# Shaping a helical minibinder against a tRNA adenosine deaminase-associated protein

The target, a tRNA adenosine deaminase-associated protein from Actinomycetota: MMTDIDATDFAVVVYREDDCWEAEVLPVALTRDLHGLIHALRQQPSIGGTIGLVAVGDDFFVAIRVLGDEVMLFLSDVTASVDWPLARQVLEYLDIPVPEDEELDQVLPVGDMSIFVDLGLDEMELGAISGDLDRYPDEMLADIAKRLGFGQAFDRALDTLG

The starting binder, 82 residues long: PSERERYERMKRIFRRTYPLMQEYLAIKYKFRRELRYAVEEAGISGEEAKAYKRREQDKVRAILKAELDEFVEKVTEEELRQ

Structure prediction before any mutation:
Amino acid sequence: MMTDIDATDFAVVVYREDDCWEAEVLPVALTRDLHGLIHALRQQPSIGGTIGLVAVGDDFFVAIRVLGDEVMLFLSDVTASVDWPLARQVLEYLDIPVPEDEELDQVLPVGDMSIFVDLGLDEMELGAISGDLDRYPDEMLADIAKRLGFGQAFDRALDTLG
Amino acid sequence: PSERERYERMKRIFRRTYPLMQEYLAIKYKFRRELRYAVEEAGISGEEAKAYKRREQDKVRAILKAELDEFVEKVTEEELRQ
């Protein structure tokens, strides 16, 4: 099980404050801890929900959206659940079995495909971003951030990582 | 053509090209897993490991992207003729 933190790992919380998008980096240890991520998002309540964007190395991303008791989850690569605790935790939360080695011939996103539809990013567009052969997970999340209107806030947050 | 008509055409192109994209994603991610094992076996870590993995992934991505782009262009031309 891959538990080492990579230099490109990050978790960012995104929320609205005074009609503006704000984004902040979360402790990098949360990139291994789904319940910790959900808890952190709940500490920053936001009209329309609070968003978490998590990149794990060059391997996958997770998008999280929390509104009250509702949690929506998107995992870019179901096969990441074989090797990474965060991806496995997402599948467990969604009650989806971890694929066997023989089932790893298809890379599929899983979870709440409509996670951002009300913000203007429909399921097909999210699928296209997550399947972009030219992008690594951090670049995919930057594209999502741009399309949802918080690209500048997202970029500023990541700039604090140096 | 209207904004809505252009959007609906883009969605049709996406649906027609998605199966090949899925196939190429599977190749890319299988290769990514193999690279992860290779750097572990070699004892490479940190920024050196990241640079090596991205370099090797970029080679594979360039080939797969070129093939996918060619197919997408072909489908796009067919959709525009309608």
């Amino acid at each position: 099980m891959m538990t080492d933190i990579d230099a490109t790992d990050f978790a960012v919380v995104v929320y609205r404050e005074d009609d503006c998008w704000e984004a902040e980096v979360l402790p990098v240890a949360l990139t291994r801890d789904l319940h910790g991520l959900i808890h952190a998002l709940r500490q920053q309540p936001s009209i329309g929900g609070t968003i978490g964007l998590v990149a794990v190395g060059d391997d996958f991303f997770v998008a999280i959206r929390v509104l009250g008791d509702e949690v929506m989850l998107f995992l870019s690569d179901v096969t990441a659940s074989v090797d990474w605790p965060l991806a496995r935790q997402v599948l467990e939360y969604l009650d989806i079995p971890v694929p066997e080695d023989e089932e790893l011939d298809q890379v599929l996103p899983v979870g709440d495909m409509s996670i951002f539809v009300d913000l203007g990013l429909d399921e097909m567009e999210l699928g296209a971003i997550s399947g972009d052969l030219d992008r690594y997970p951090d670049e995919m999340l930057a594209d999502i951030a741009k399309r949802l209107g918080f690209g500048q806030a997202f970029d500023r947050a990541l700039d604090t990582l140096g | 053509p209207s904004e809505r008509e252009r959007y609906e055409r883009m969605k049709r192109i996406f649906r027609r090209t998605y199966p090949l994209m899925q196939e190429y994603l599977a190749i890319k991610y299988k290769f990514r897993r193999e690279l992860r094992y290779a750097v572990e076996e070699a004892g490479i870590s940190g920024e050196e490991a990241k640079a090596y993995k991205r370099r090797e992934q970029d080679k594979v991505r360039a080939i797969l992207k070129a093939e996918l782009d060619e197919f997408v262009e072909k489908v796009t031309e067919e959709e525009l003729r309608q």

The target site combines an acidic region (D58, D59, D77, D83), a nonpolar stretch (M124, A128, G131) and a loop running from D132 to Y136. The binder's first helix spans the site, while its second lies along the loop and reaches the acidic region. All structures and binding outcomes here are computed predictions, not measurements.

## Around target G131 and L133

Trial 1 combines L25->W and R54->V. Binder L25, in the first helix, rests against target G131 and L133. R54, in the second, forms salt bridges with target D58 and D138 and contacts Y136. The predicted verdict is a loss, and the starting design stays. The variant cannot be placed reliably. Crowding by tryptophan and the loss of a positive charge are both plausible causes.

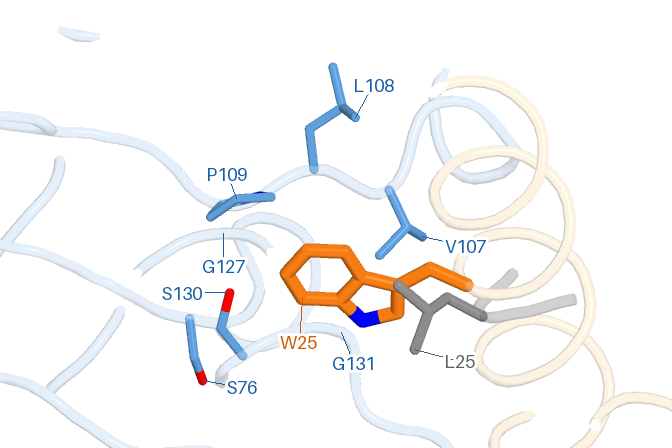
L25->W near target V107, S130 and G131, with the old side chain gray, the new one orange and target residues blue. Only one of the repeated predictions is pictured each time, with dashes for its possible hydrogen bonds; a bond that most other predictions lack is treated as absent in the text.

Trial 2 makes L64->P and L68->K in the second helix, where L64 grazes target L133 and L68 packs against it. The change is predicted to hurt binding and is discarded. No dependable structure emerges. Proline may disrupt the helix, or lysine may be a poor partner for the target's leucine.

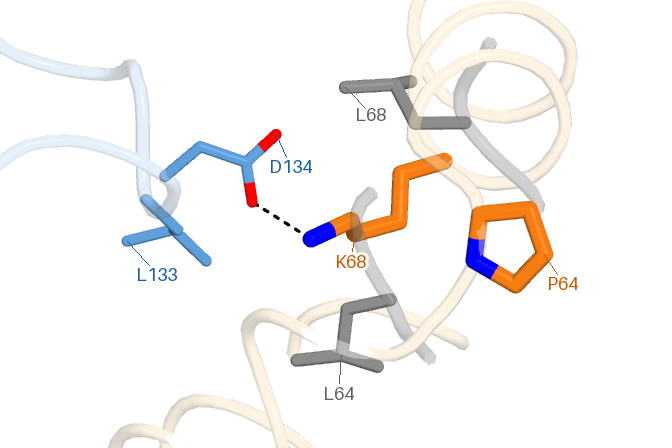
L64->P and L68->K beside target L133 and D134.

Trial 3 tests L25->M alone, at the contact with target G131 and L133. The variant shows no predicted gain or loss, so leucine stays. Methionine touches the same two residues and appears to be a fair nonpolar substitute, although binder K28 loses its hydrogen bond to the backbone of target R135.

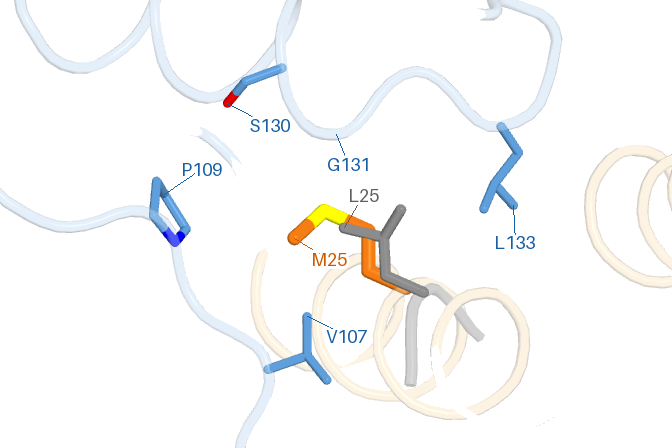
L25->M among target V107, G131 and L133.

## Along the first helix

Trial 4 pairs Y7->E with Y37->R. Binder Y7 hydrogen-bonds to target D122, and Y37 only brushes target D83. Built into the best design so far, the edits preserve predicted binding and are not adopted. The new contacts are uncertain, but neither tyrosine seems indispensable here.

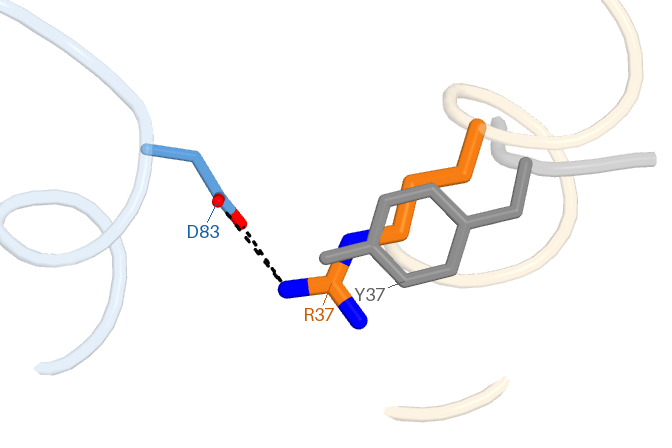
Y37->R next to target D83.

Trial 5, F14->W, enlarges a ring that lies on target M124 and A128. The computed verdict is neutral, and F14 remains. With no trustworthy placement of the variant, it is unclear whether the larger ring finds any contacts.

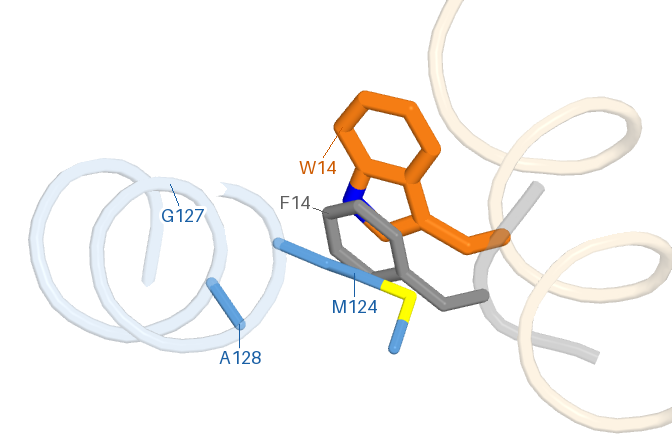
F14->W by target M124, G127 and A128.

Trial 6 introduces F14->R and L25->H, replacing the nonpolar side chains over target M124 and A128 and over G131 and L133. The change is neutral for predicted binding and is not retained. R14 finds no lasting partner, while H25 meets target V107 and L133. Binder Y7, K11 and K28 lose contacts, but Y29 and R33 engage target D83, and binder K53 pairs with target D6. These shifts may offset one another.

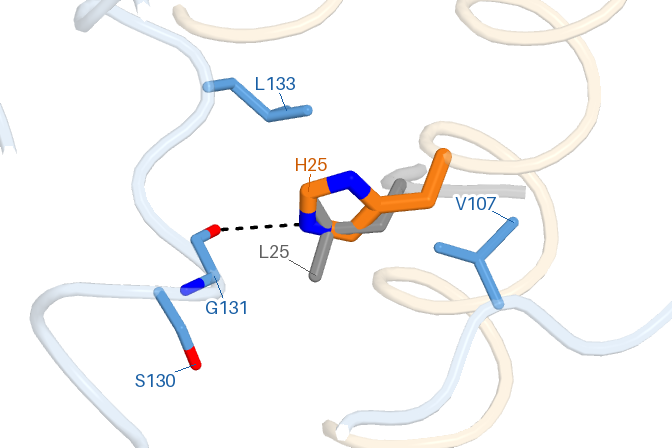
L25->H among target V107, G131 and L133.

## The acidic region

Trial 7, R36->D, reverses the charge of a first-helix residue that touches target M2 and forms salt bridges with D59 and D83. The variant is predicted to bind no better and no worse, so R36 stays. D36 makes no stable contact. Binder R32 gives up some contacts with target D59 but pairs with D83, and binder K50 pairs with target D6, which may compensate.

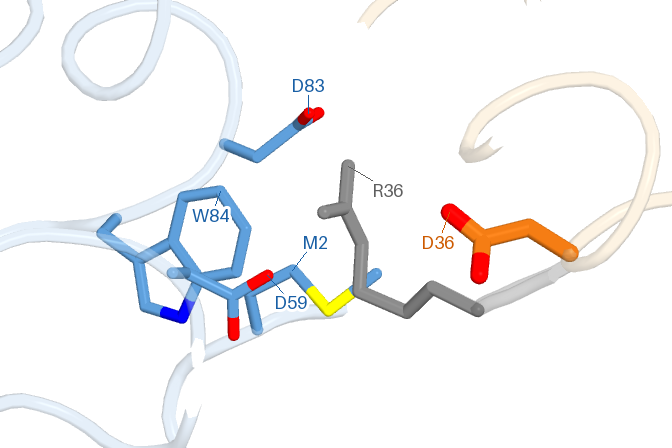
R36->D near target M2, D59, D83 and W84.

Trial 8 makes K50->R in the second helix, where lysine leans on target T8. Engineered into the best design so far, the edit tightens predicted binding and is carried forward. Arginine keeps the T8 contact and adds a salt bridge to target D58. Its longer reach and broad charged tip probably suit this acidic surface.

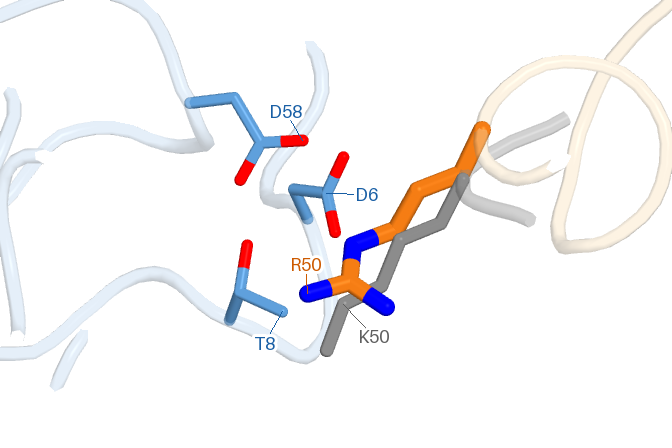
K50->R with target D6, T8 and D58.

## Beside the target loop

Trial 9 combines L25->T and L64->F. Binder L25 covers target G131 and L133, while L64 scarcely reaches L133. The predicted verdict is a loss, and both leucines stay. The model gives no firm arrangement. Threonine is short and less suited to a helix, but the bulky phenylalanine could also be responsible.

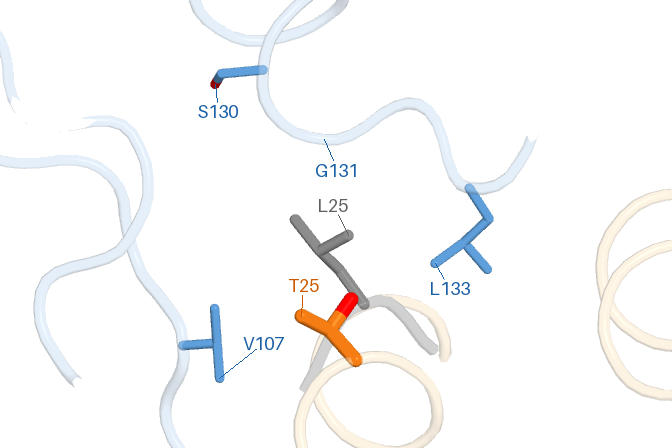
L25->T among target V107, G131 and L133.

Trial 10, K65->H, replaces a second-helix lysine that lies against target D134 and forms a salt bridge with it. The change hurts modelled binding and is dropped. Its contacts are unresolved, but histidine, being shorter and mostly uncharged, would probably not sustain the salt bridge.

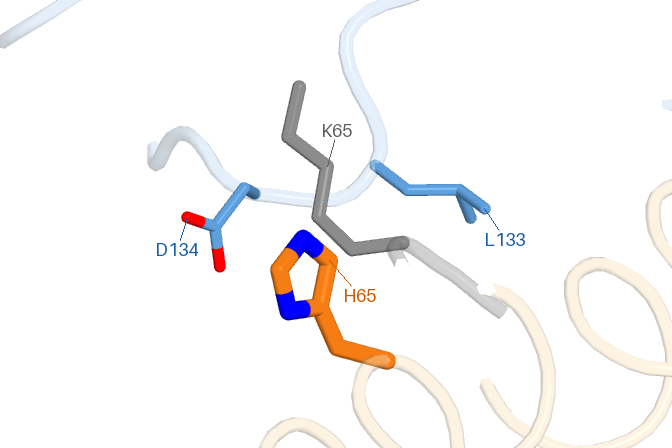
K65->H beside target L133 and D134.

Trial 11 makes R54->F and K65->Y. Binder R54 pairs with target D58 and rests on Y136, while binder K65 pairs with target D134. The variant is one to drop, as it is predicted to bind far worse. It has no reliable bound structure. Removing two positive charges opposite aspartates is a likely cause, though each edit's share is unknown.

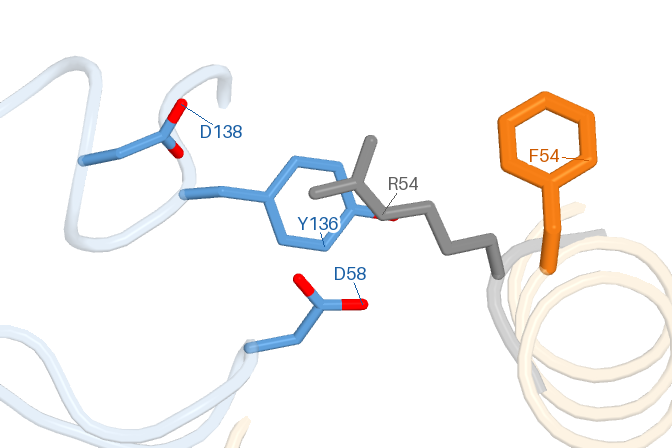
R54->F near target D58, Y136 and D138, with the variant laid onto the earlier design's pose.

## From target D122 to Y136

Trial 12 joins K11->H with L25->M. In the best design so far, first-helix K11 has no persistent partner, and L25 sits on target G131 and L133. Together the edits tighten predicted binding, and both are kept alongside R50. H11 settles against target M124, and M25 reaches target V107 as well as G131 and L133. Binder F14 gains target G127, while binder R33 leaves target L104. Because L25->M alone is neutral in the starting design, H11 or the combination may explain the gain, perhaps through broader packing.

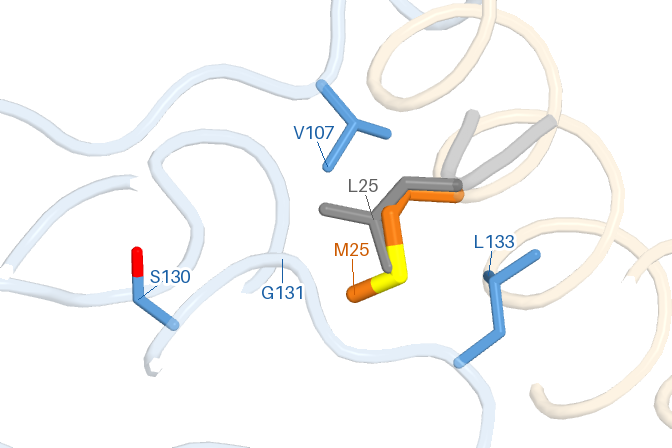
L25->M, made together with K11->H, near target V107, G131 and L133.

Trial 13, M25->Q, puts an amide where methionine contacts target V107, G131 and L133. The computed verdict is a loss, so M25 stays. Glutamine keeps all three contacts and adds a hydrogen bond to the G131 backbone, but distant binder R50 loses target T8 and D58. The new bond may not repay the cost of shielding an amide from water. Polarity alone is an incomplete explanation, since the variant with H25 holds its own in trial 6.

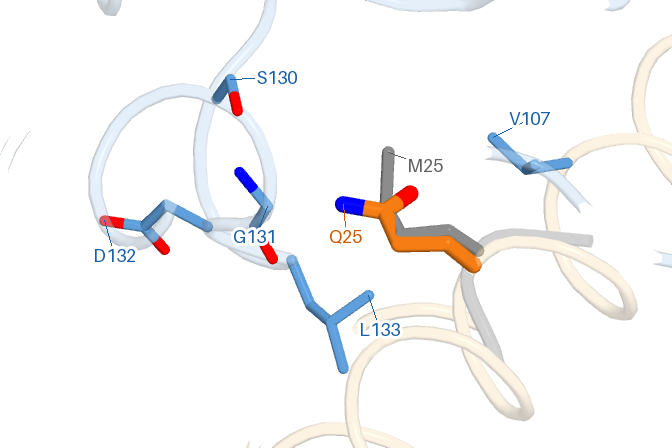
M25->Q among target V107, G131, D132 and L133.

Trial 14 makes Y7->E and D58->E in the binder. Y7 hydrogen-bonds to target D122, and the binder's D58, in the second helix, to target Y136. The change is expected to hurt binding and is set aside. E7 has no regular partner, E58 only skims Y136, and binder F14 loses target G127. Since Y7->E is tolerated in trial 4, suspicion falls on the longer side chain at 58, although neither trial isolates an edit.

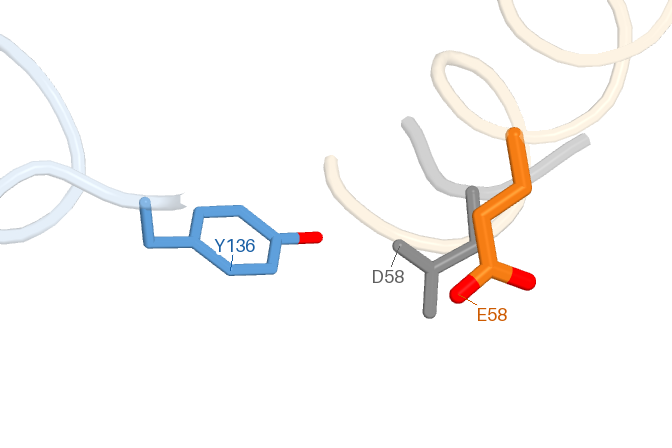
Binder D58->E beside target Y136.

Trial 15, R61->N, shortens a second-helix side chain. The arginine hydrogen-bonds to target Y136 and the backbone of L133 and D134, and lies against D134 and Y136. The variant is a keeper, predicted to bind far better. Asparagine retains the backbone bond to L133 and packs against that residue. Binder K28 now touches target L133 too, and hydrogen-bonds to the backbone of D132 and L133. The smaller side chain may let the loop settle against both helices. This apparently outweighs binder R32 losing some contacts with target D59, and binder R50 losing its salt bridge to target D58.

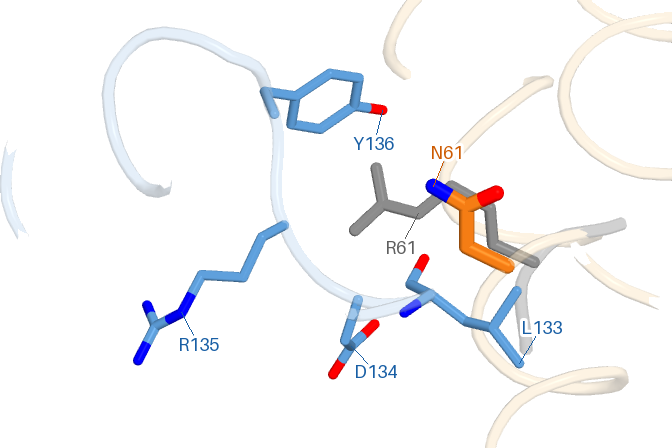
R61->N against target L133, D134, R135 and Y136.

## The whole interface

The best design overall carries K11->H, L25->M, K50->R and R61->N. It is predicted to bind far better than the start, and its interface is modelled with confidence.

Its sequence: PSERERYERMHRIFRRTYPLMQEYMAIKYKFRRELRYAVEEAGISGEEARAYKRREQDKVNAILKAELDEFVEKVTEEELRQ

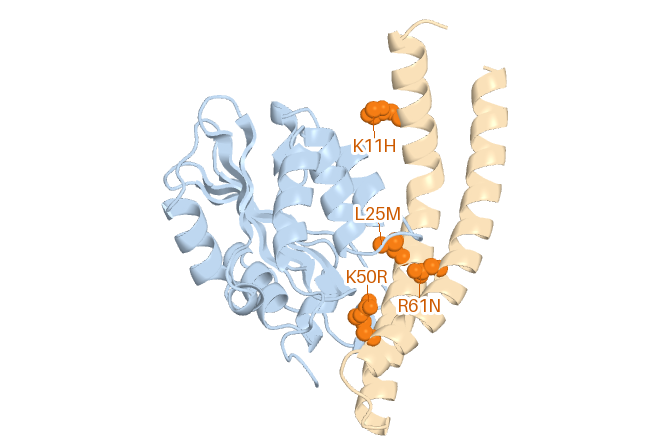
The final complex, with the target pale blue, the binder pale orange and the side chains that differ from the start as orange spheres.

At the target loop, the predictions favor a binder that surrounds L133 and hydrogen-bonds to the nearby backbone. A compact asparagine at binder position 61 gives the largest predicted gain, with K28 supplying further backbone bonds and Y24 and L68 adding packing. The binder's D58 suits target Y136. Over target M124 to G131, the favored combination is H11 with a flexible, nonpolar M25, supported by F14 and M21, though position 14 tolerates change.

Opposite the target's aspartates, the predictions favor positive side chains: lysine at binder position 65, arginine at 50 and, on the evidence of paired edits, arginine at 54. R50 makes no steady contact in the final complex, so its continuing value is uncertain. Binder R32 and R36 also form salt bridges, although R36 appears replaceable.

The predictions disfavor histidine at 65, glutamine at 25 and, most strongly, aromatic rings at 54 and 65 together. They also count against W25 with V54, T25 with F64, P64 with K68, and E7 with E58, in each case as a pair.